Edits to a minibinder against ribosomal protein bS6

A glutamate stood out among the largely aromatic and aliphatic side chains on one sheet of bS6, a protein of the bacterial small ribosomal subunit. That sheet, its neighboring loops and a helix formed the site for a 66-residue minibinder. All structures and outcomes here came from model predictions, and none from experiment.

Target sequence: MANSKLYELVILFNPNAEEEKIDALMKRIHDLISKSSGELLKSDNWGKKRLAYTIDDLREAIYIYDEFRLPTSVVAEVDRILKISEIVIRHMIVKKPDVLQKAALSAEKEDNQSKEGETDSNEQVQ

Starting binder: MIIFSEETIRRELRRAVRAGETSPAIVFLYLLQQSKPPSDEAFEWLRANWDRILDIFEEVIREEAQ

This is the structural model for those sequences.
């Protein structure tokens, strides 16, 4: 297994930004994910939404949500691209909890959960 | 400065998980809305403390699955 983890990214764009520029930045991010052995799982445009607080005199932003798998070492590059982008007001990249990382494998357990090799008190009807 | 107590974080996370919301990003935005007031300071606090918040999140998910 590579060092890949599941992440979520929310980008808050200046609501006055041109759609073409937003699309170009998102393509740049998605291409980076793909070429870095990652996988884009979901990309949703949530549209224009009210901000929780005023940012740079703006009261709303265009929200885009991505879910992806990516090596942790590459996440910093995604963060850097977003930090320097003029049309990005705020962004957040958050790792999914470890319990959700494992659940992505399917219903059938790949790991043998019996603790073979340990003689613990897991006896009798349990 | 502490924007949220651990008790407040756990309570809000429990509410979210019970409502079926386990997306960390959506939870982040929700917590920001619940801050008093929402602000850049609250945003950066959540960012800076997210590893700890993730630990609590995982605990709550496990609790609610039982």
């Amino acid at each position: 297994m590579a060092n890949s983890k599941l992440y979520e990214l929310v980008i808050l764009f200046n609501p006055n930004a041109e759609e073409e520029k937003i699309d170009a930045l998102m393509k740049r991010i998605h291409d980076l994910i793909s070429k870095s052995s990652g996988e884009l799982l979901k990309s949703d445009n949530w549209g224009k939404k009210r901000l929780a607080y005023t940012i740079d005199d703006l009261r709303e932003a265009i929200y885009i949500y991505d879910e992806f798998r990516l090596p942790t070492s590459v996440v910093a590059e995604v963060d850097r691209i977003l930090k320097i982008s003029e049309i990005v007001i705020r962004h957040m990249i958050v790792k999914k909890p470890d319990v959700l990382q494992k659940a992505a494998l399917s219903a059938e357990k790949e790991d043998n959960q019996s603790k073979e090799g340990e003689t613990d008190s897991n006896e009798q009807v349990q | 400065m502490i924007i949220f107590s651990e008790e407040t974080i756990r309570r809000e996370l429990r509410r979210a998980v019970r409502a079926g919301e386990t997306s960390p990003a959506i939870v982040f935005l929700y917590l920001l809305q619940q801050s008093k007031p929402p602000s850049d300071e609250a945003f950066e606090w959540l960012r800076a403390n997210w590893d700890r918040i993730l630990d609590i999140f995982e605990e709550v998910i496990r609790e609610e699955a039982q």

In the starting model, binder helix 2 lay across the sheet, with S23 just before it and the backbone of A25 hydrogen bonded to that glutamate, target E8. Binder helix 3 ran from target Y53 and R90 to target V99 and L100. Each mutant was made from the best design so far and compared with it. Edits always name binder residues.

The first mutant was I3->F/R62->E. I3, in the binder's opening loop, had no lasting contact with the target, while R62 in helix 3 rested against target V99. The modelled interface improved, and both edits were carried forward. F3 remained clear of the target and E62 still leaned on V99, so the contacts explained neither the gain nor which edit supplied it.

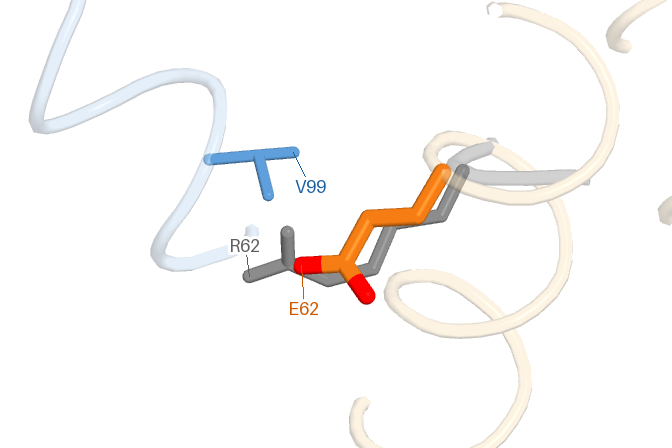
R62->E beside target V99, with the old side chain in gray, the new one in orange and target residues in blue. Only one of the repeated predictions is pictured each time, with dashes for its possible hydrogen bonds; the description keeps to bonds found in a majority of the models.

A25->L/L29->F changed helix 2, where A25 sat against target E8 and bonded to it through the backbone, and L29 lay on target Y63 and M92. This mutant was predicted to bind far worse and was dropped. The model could not place it with confidence. Enlarging both side chains may have lifted the helix off the sheet, though either edit could have been responsible.

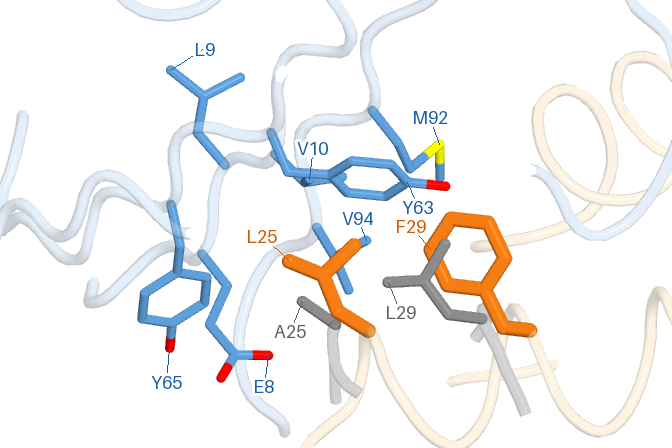
A25->L/L29->F with target E8, V10, Y63, Y65 and M92 among the residues drawn.

Next came L29->V/F43->Y. L29 touched target Y63 and M92, and F43 in helix 3 touched target R90 and M92. The modelled interface deteriorated sharply, leaving no reliable pose, and neither edit was kept. Valine is shorter than leucine and less comfortable in a helix, while tyrosine adds a hydroxyl that needs water or a partner. This mutant could not separate those effects.

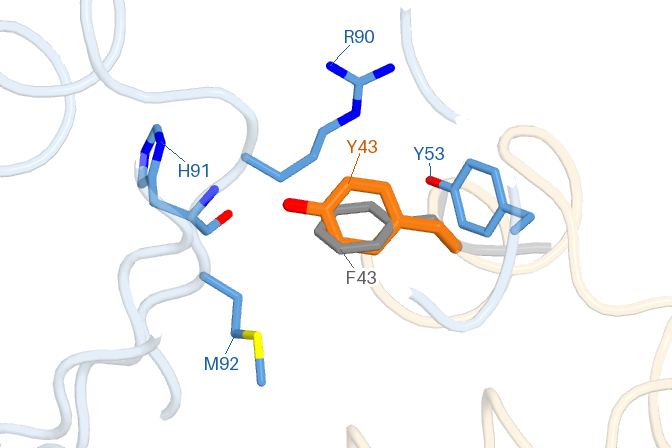
F43->Y, laid onto the earlier design's pose, with target Y53, R90, H91 and M92.

F43->A removed the ring that lay against target R90 and M92. Predicted binding was worse, so phenylalanine stayed. A43 only grazed target Y53, and other packing disappeared: binder P24 on target E8, binder L29 on target M92, and binder L32 on target A52. The ring probably both filled space and helped seat the neighboring helix.

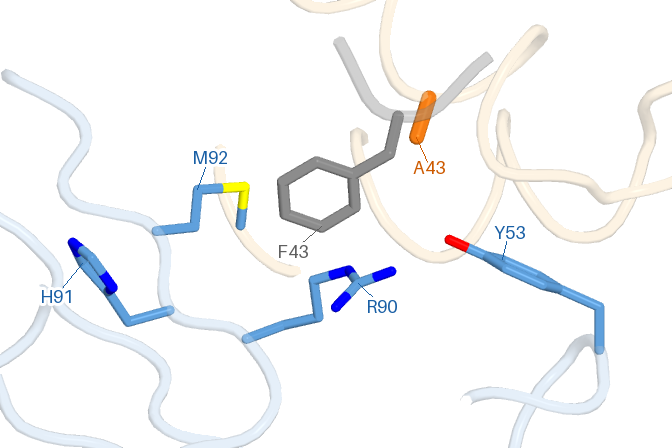
F43->A among target Y53, R90, H91 and M92.

In L29->M, the helix 2 leucine on target Y63 and M92 became a flexible, unbranched side chain. The modelled interface deteriorated, and the edit was discarded. M29 kept those partners and also reached target V10 and W46, but binder R47 lost its hydrogen bond to the backbone of target H91. Broader contact was not enough, perhaps because leucine's shape suited this hydrophobic patch and cost less to hold in place.

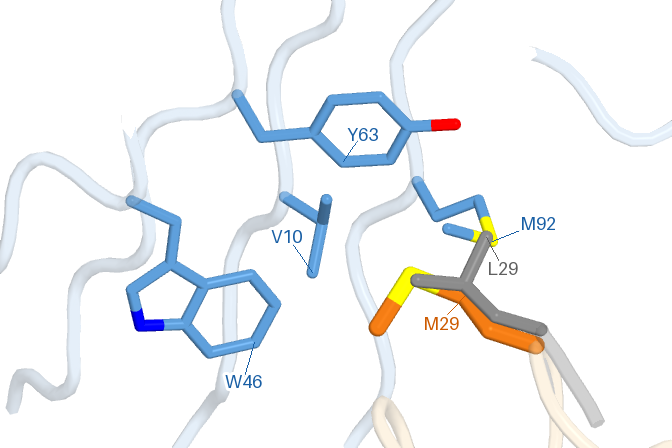
L29->M against target V10, W46, Y63 and M92.

F28->S/L29->F altered adjacent residues of helix 2, F28 on target M92 and L29 on target Y63 and M92. The pair was predicted to bind much worse and was set aside. No trustworthy pose emerged. Serine presumably stripped hydrophobic cover from the methionine, and the new ring may have fitted poorly. Both mutants carrying F29 had fared badly, but neither tested it alone.

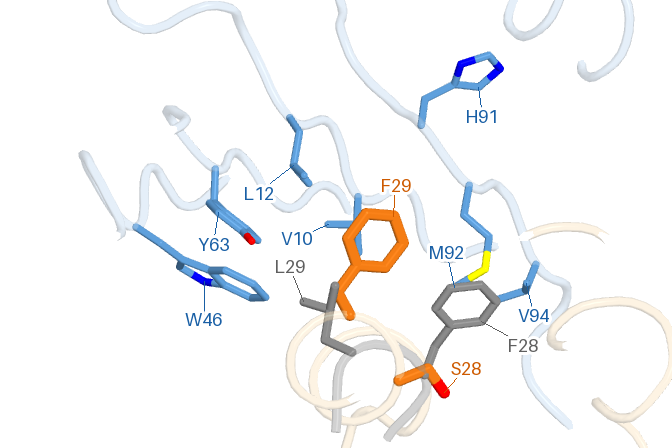
F28->S/L29->F near target V10, W46, Y63, M92 and V94.

F28->L/F43->L replaced the binder rings that met target M92 from helices 2 and 3, F43 also touching target R90. A large deterioration of the modelled interface followed, and both rings were retained. The mutant's position on the target was uncertain. Aromatic faces pack well against methionine sulfur and arginine, so hydrophobicity alone may not have sufficed at one or both positions.

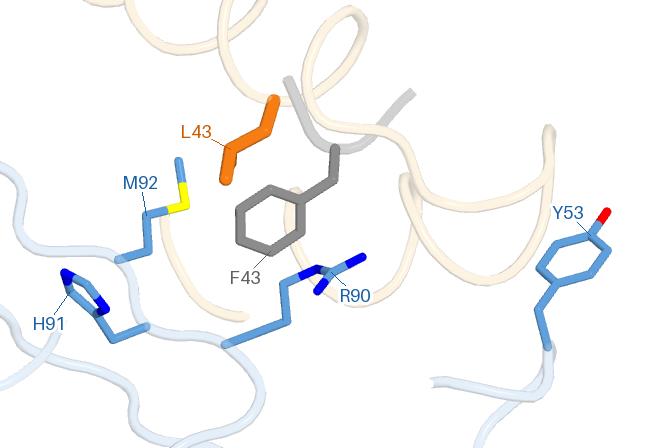
F43->L with target Y53, R90, H91 and M92.

E58->V was a single edit in helix 3. E58 lay on target P97 and hydrogen bonded to the backbone of target D98, close to that residue's negative charge. The mutant was predicted to bind better and became the best design so far. V58 just brushed target L100, while binder P24 stopped packing on target E8 and binder L54 on target K95. With so little new contact, relief of charge repulsion was the likely benefit, apparently outweighing the lost bond.

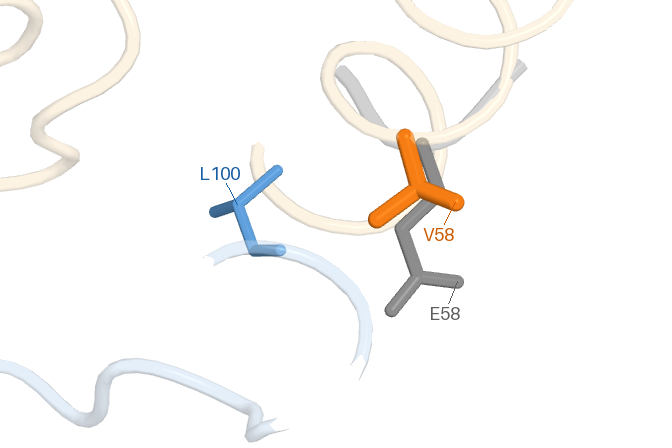
E58->V near target L100, with the old binder laid onto the new pose.

R18->K/S23->A paired an edit in helix 1, where R18 had no regular target partner, with one at the loop serine that hydrogen bonded to target E8. Predicted binding fell steeply, and the pair was abandoned. The model found no dependable placement. Alanine lacks the hydroxyl for that bond, making it the likelier cause, although the lysine was not tested separately.

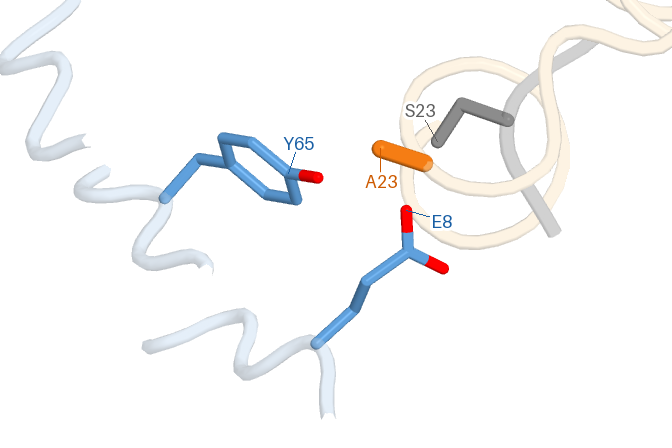
S23->A beside target E8 and Y65.

In G20->N/V58->F, the loop glycine had no persistent target contact and the helix 3 valine lightly touched target L100. The modelled interface deteriorated badly, and neither edit went forward. Without a credible pose, the cause stayed open. The loop may have needed glycine's backbone freedom, or phenylalanine may have been too large beside the target.

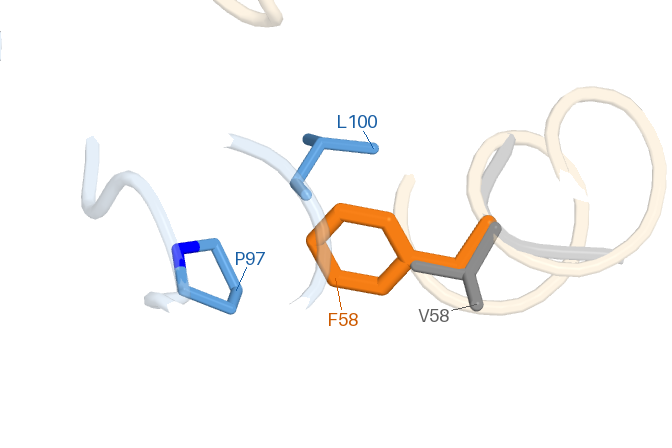
V58->F, laid onto the earlier design's pose, near target P97 and L100.

S23->Q/E64->R changed the serine bonded to target E8 and a glutamate late in helix 3 with no stable target contact. This design was predicted to bind far worse and was not kept. It too could not be placed reliably. Glutamine can donate a hydrogen bond, but its longer reach may have put the donor in the wrong place; a contribution from R64 could not be excluded.

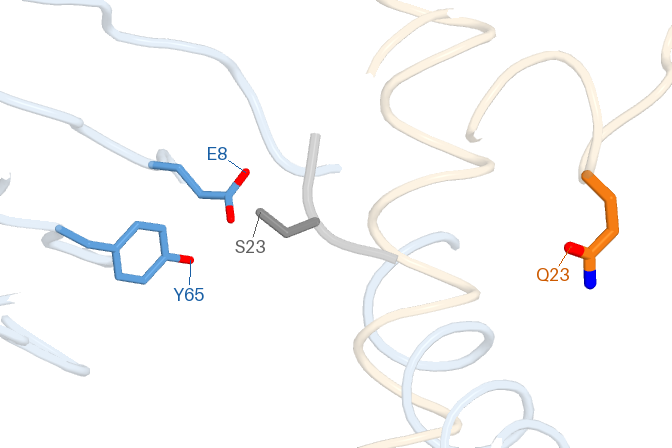
S23->Q, laid onto the earlier design's pose, with target E8 and Y65.

T22->Y/I61->V involved the region around the target helix. T22, in the loop before binder helix 2, skimmed target K96, L100 and A104, and I61 in helix 3 packed against target L100. The modelled interface improved greatly, making this the best design so far. Y22 lay on target A103, A104 and A107, and V61 met target V99 as well as L100. Alanines leave a flat, nonpolar helix face that plausibly suited a broad ring, but the gain belonged to the pair, since neither edit was tried alone.

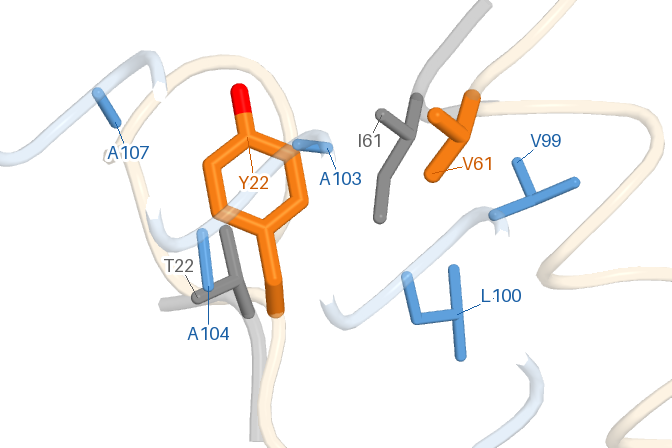
T22->Y/I61->V along target V99, L100, A103, A104 and A107.

L54->Q put an amide in place of the helix 3 leucine resting on target P97. It was predicted to bind worse, and leucine remained. Q54 still touched the proline and added a hydrogen bond to the backbone of target K95. That bond probably did not repay the cost of taking an amide out of water and giving up leucine's fit against the proline ring.

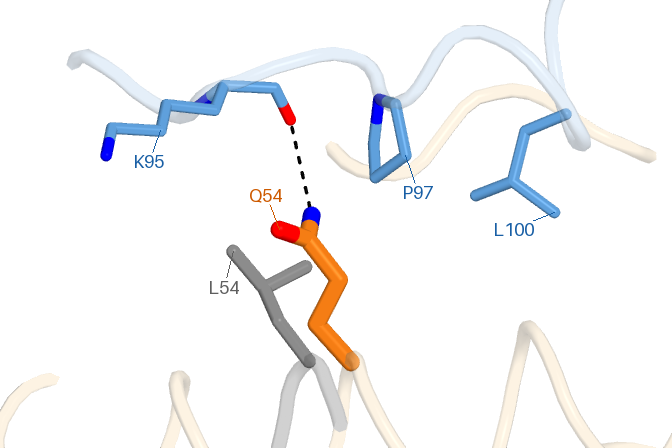
L54->Q with target K95, P97 and L100.

P38->Y/L54->M followed. P38, in the loop between helices 2 and 3, sat on target A52 and Y53, and L54 sat on target P97. The modelled interface deteriorated severely, so both edits were dropped. Neither new residue held a contact, binder L32 left target A52, and binder D40 lost its hydrogen bond and packing with target Y53. Binder A25 gained target Y65 and binder F43 gained target R90. The losses around Y53 suggested that proline had shaped the loop, though M54 may have shared the blame.

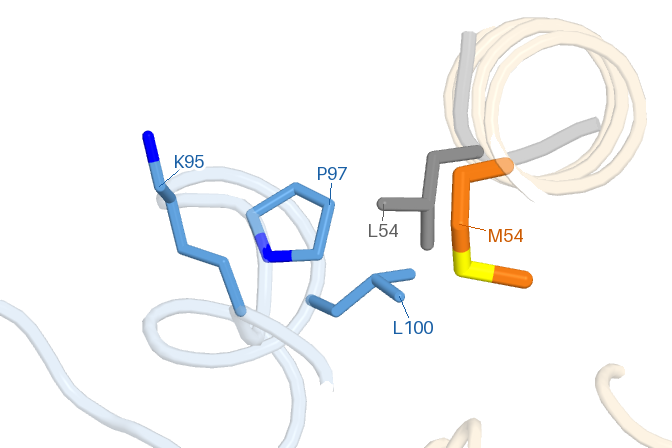
L54->M near target K95, P97 and L100.

For Q33->N/F43->Y, the helix 2 glutamine had only glancing contact with target A52, as F43 by then did with target Y53, H91 and M92. Predicted binding was essentially unchanged, and the best design so far stood. N33 brushed target A52, E123 and V125, Y43 packed against target R90, and binder L32 lost target A52. Tyrosine thus seemed tolerable at 43, which pointed toward valine as the trouble in L29->V/F43->Y, although the backgrounds differed.

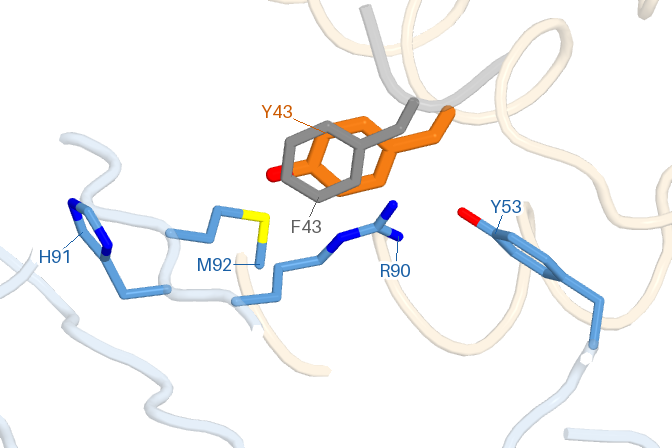
F43->Y among target Y53, R90, H91 and M92.

S23->D exchanged the hydroxyl bonded to target E8 for a carboxylate. The modelled interface deteriorated markedly, and serine was retained. D23 formed a salt bridge with target K96 but sat near the like charges of target E8 and E67. Repulsion and the missing donor likely overwhelmed the bridge. Together with the alanine and glutamine mutants, this suggested a need for a small, neutral hydrogen bond donor.

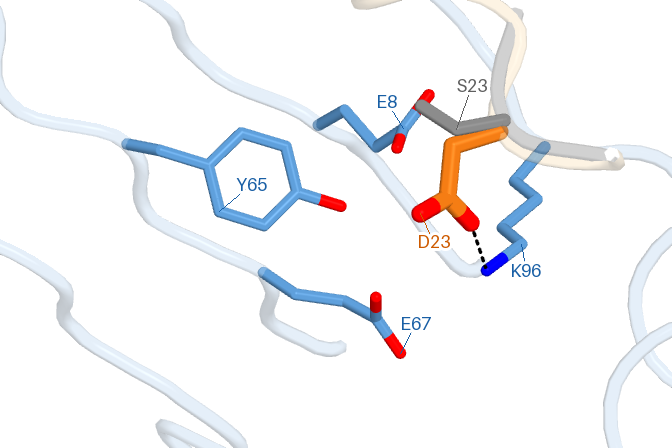
S23->D with target E8, Y65, E67 and K96.

P24->F changed the proline at the start of helix 2, which lay against target K96 and L100. The mutant was predicted to bind much worse and was discarded. F24 packed on target V94 instead, and its backbone hydrogen bonded to target E8, which proline cannot do. Meanwhile binder L29 lost target W46 and binder L32 lost target A52. The bulkier, less constrained residue probably shifted the helix along its length.

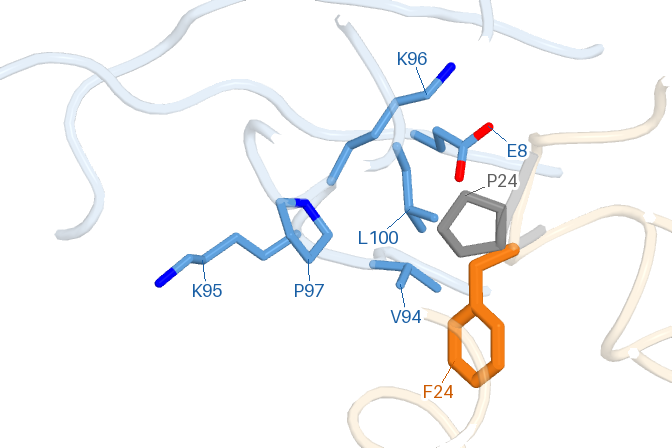
P24->F with target E8, V94, K96, P97 and L100 among the residues drawn.

S39->A removed a hydroxyl from the loop before helix 3, where S39 made faint contact with target Y53. The modelled interface deteriorated, and the serine stayed. A39 touched Y53 just as faintly, so the contacts offered no explanation. Serine often caps the start of a helix, and may have steadied this one.

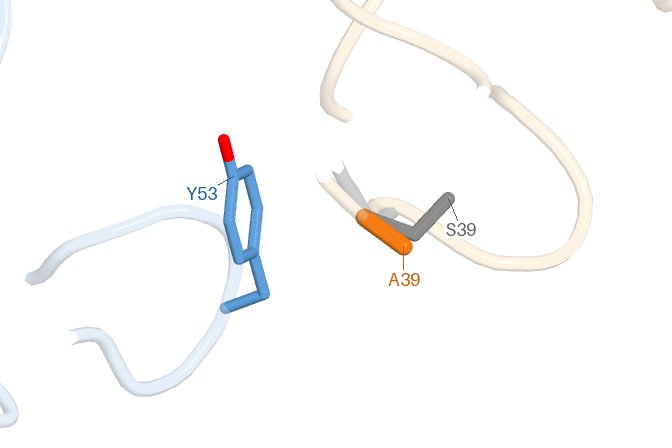
S39->A beside target Y53.

S23->Y/I26->W introduced large rings at the serine bonded to target E8 and the helix 2 isoleucine on target W46. This mutant was predicted to bind far worse and was not adopted. Y23 lost the bond and merely skimmed target E8, Y65, E67, K96 and E108. W26 still met target W46, but binder L29 no longer did, while binder F43 gained target R90. Tyrosine was probably too big to do serine's job, and tryptophan may have added crowding.

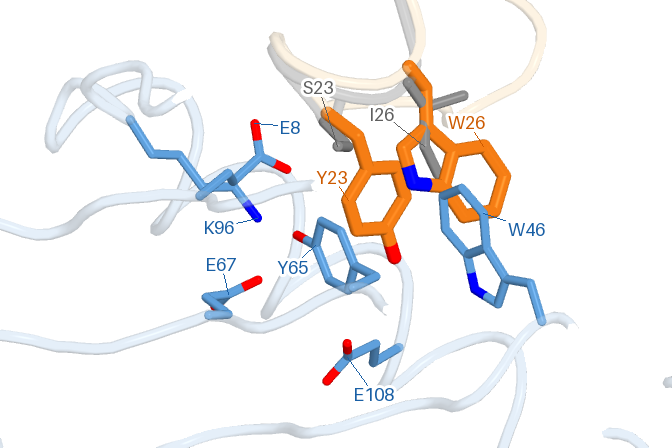
S23->Y/I26->W with target E8, W46, Y65, E67, K96 and E108.

The best design overall carried I3->F/T22->Y/E58->V/I61->V/R62->E. It was predicted to bind far better than the starting binder, with a confidently modelled interface.

Final binder: MIFFSEETIRRELRRAVRAGEYSPAIVFLYLLQQSKPPSDEAFEWLRANWDRILDIFVEVVEEEAQ

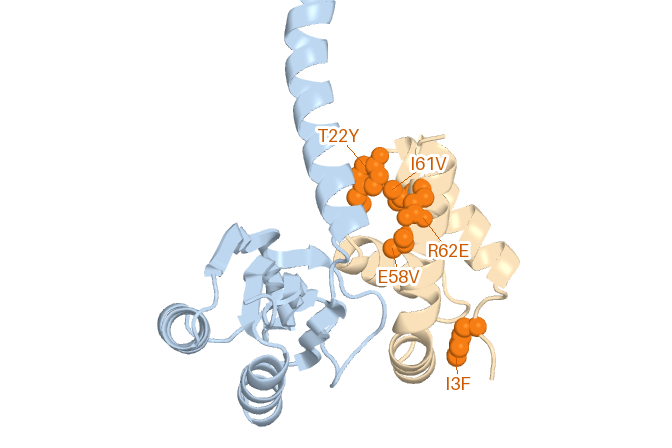
The final complex, with the target in pale blue, the binder in pale orange and the side chains that differ from the start as orange spheres.

For this target, the predictions favored a small, neutral donor at binder position 23 facing target E8, followed by P24 and a compact A25 whose backbone also bonded to the glutamate. Across the sheet they favored closely fitted hydrophobic residues: binder I26 and L29 around target W46 and V10, binder F28 on target M92, and an aromatic ring at binder position 43. The evidence for A25, I26 and F28 came only from paired edits. At target A52 and Y53, the preferred design kept binder L32, P38 and S39, with binder D40 bonded to Y53 and salt-bridged to target R90. Binder R47 on the backbone of target H91, W50 on target V94 and F57 on target L100 also lined the interface but were never edited.

Around target P97, V99 and L100, the predictions favored nonpolar side chains, with leucine at binder position 54 and valine at 58, and they favored binder Y22 on the target's alanine-rich helix face together with V61. They disfavored acidic side chains beside target E8, E67 or D98, added bulk at the start of binder helix 2, and trading well-fitted packing for an extra hydrogen bond or a wider spread of contacts.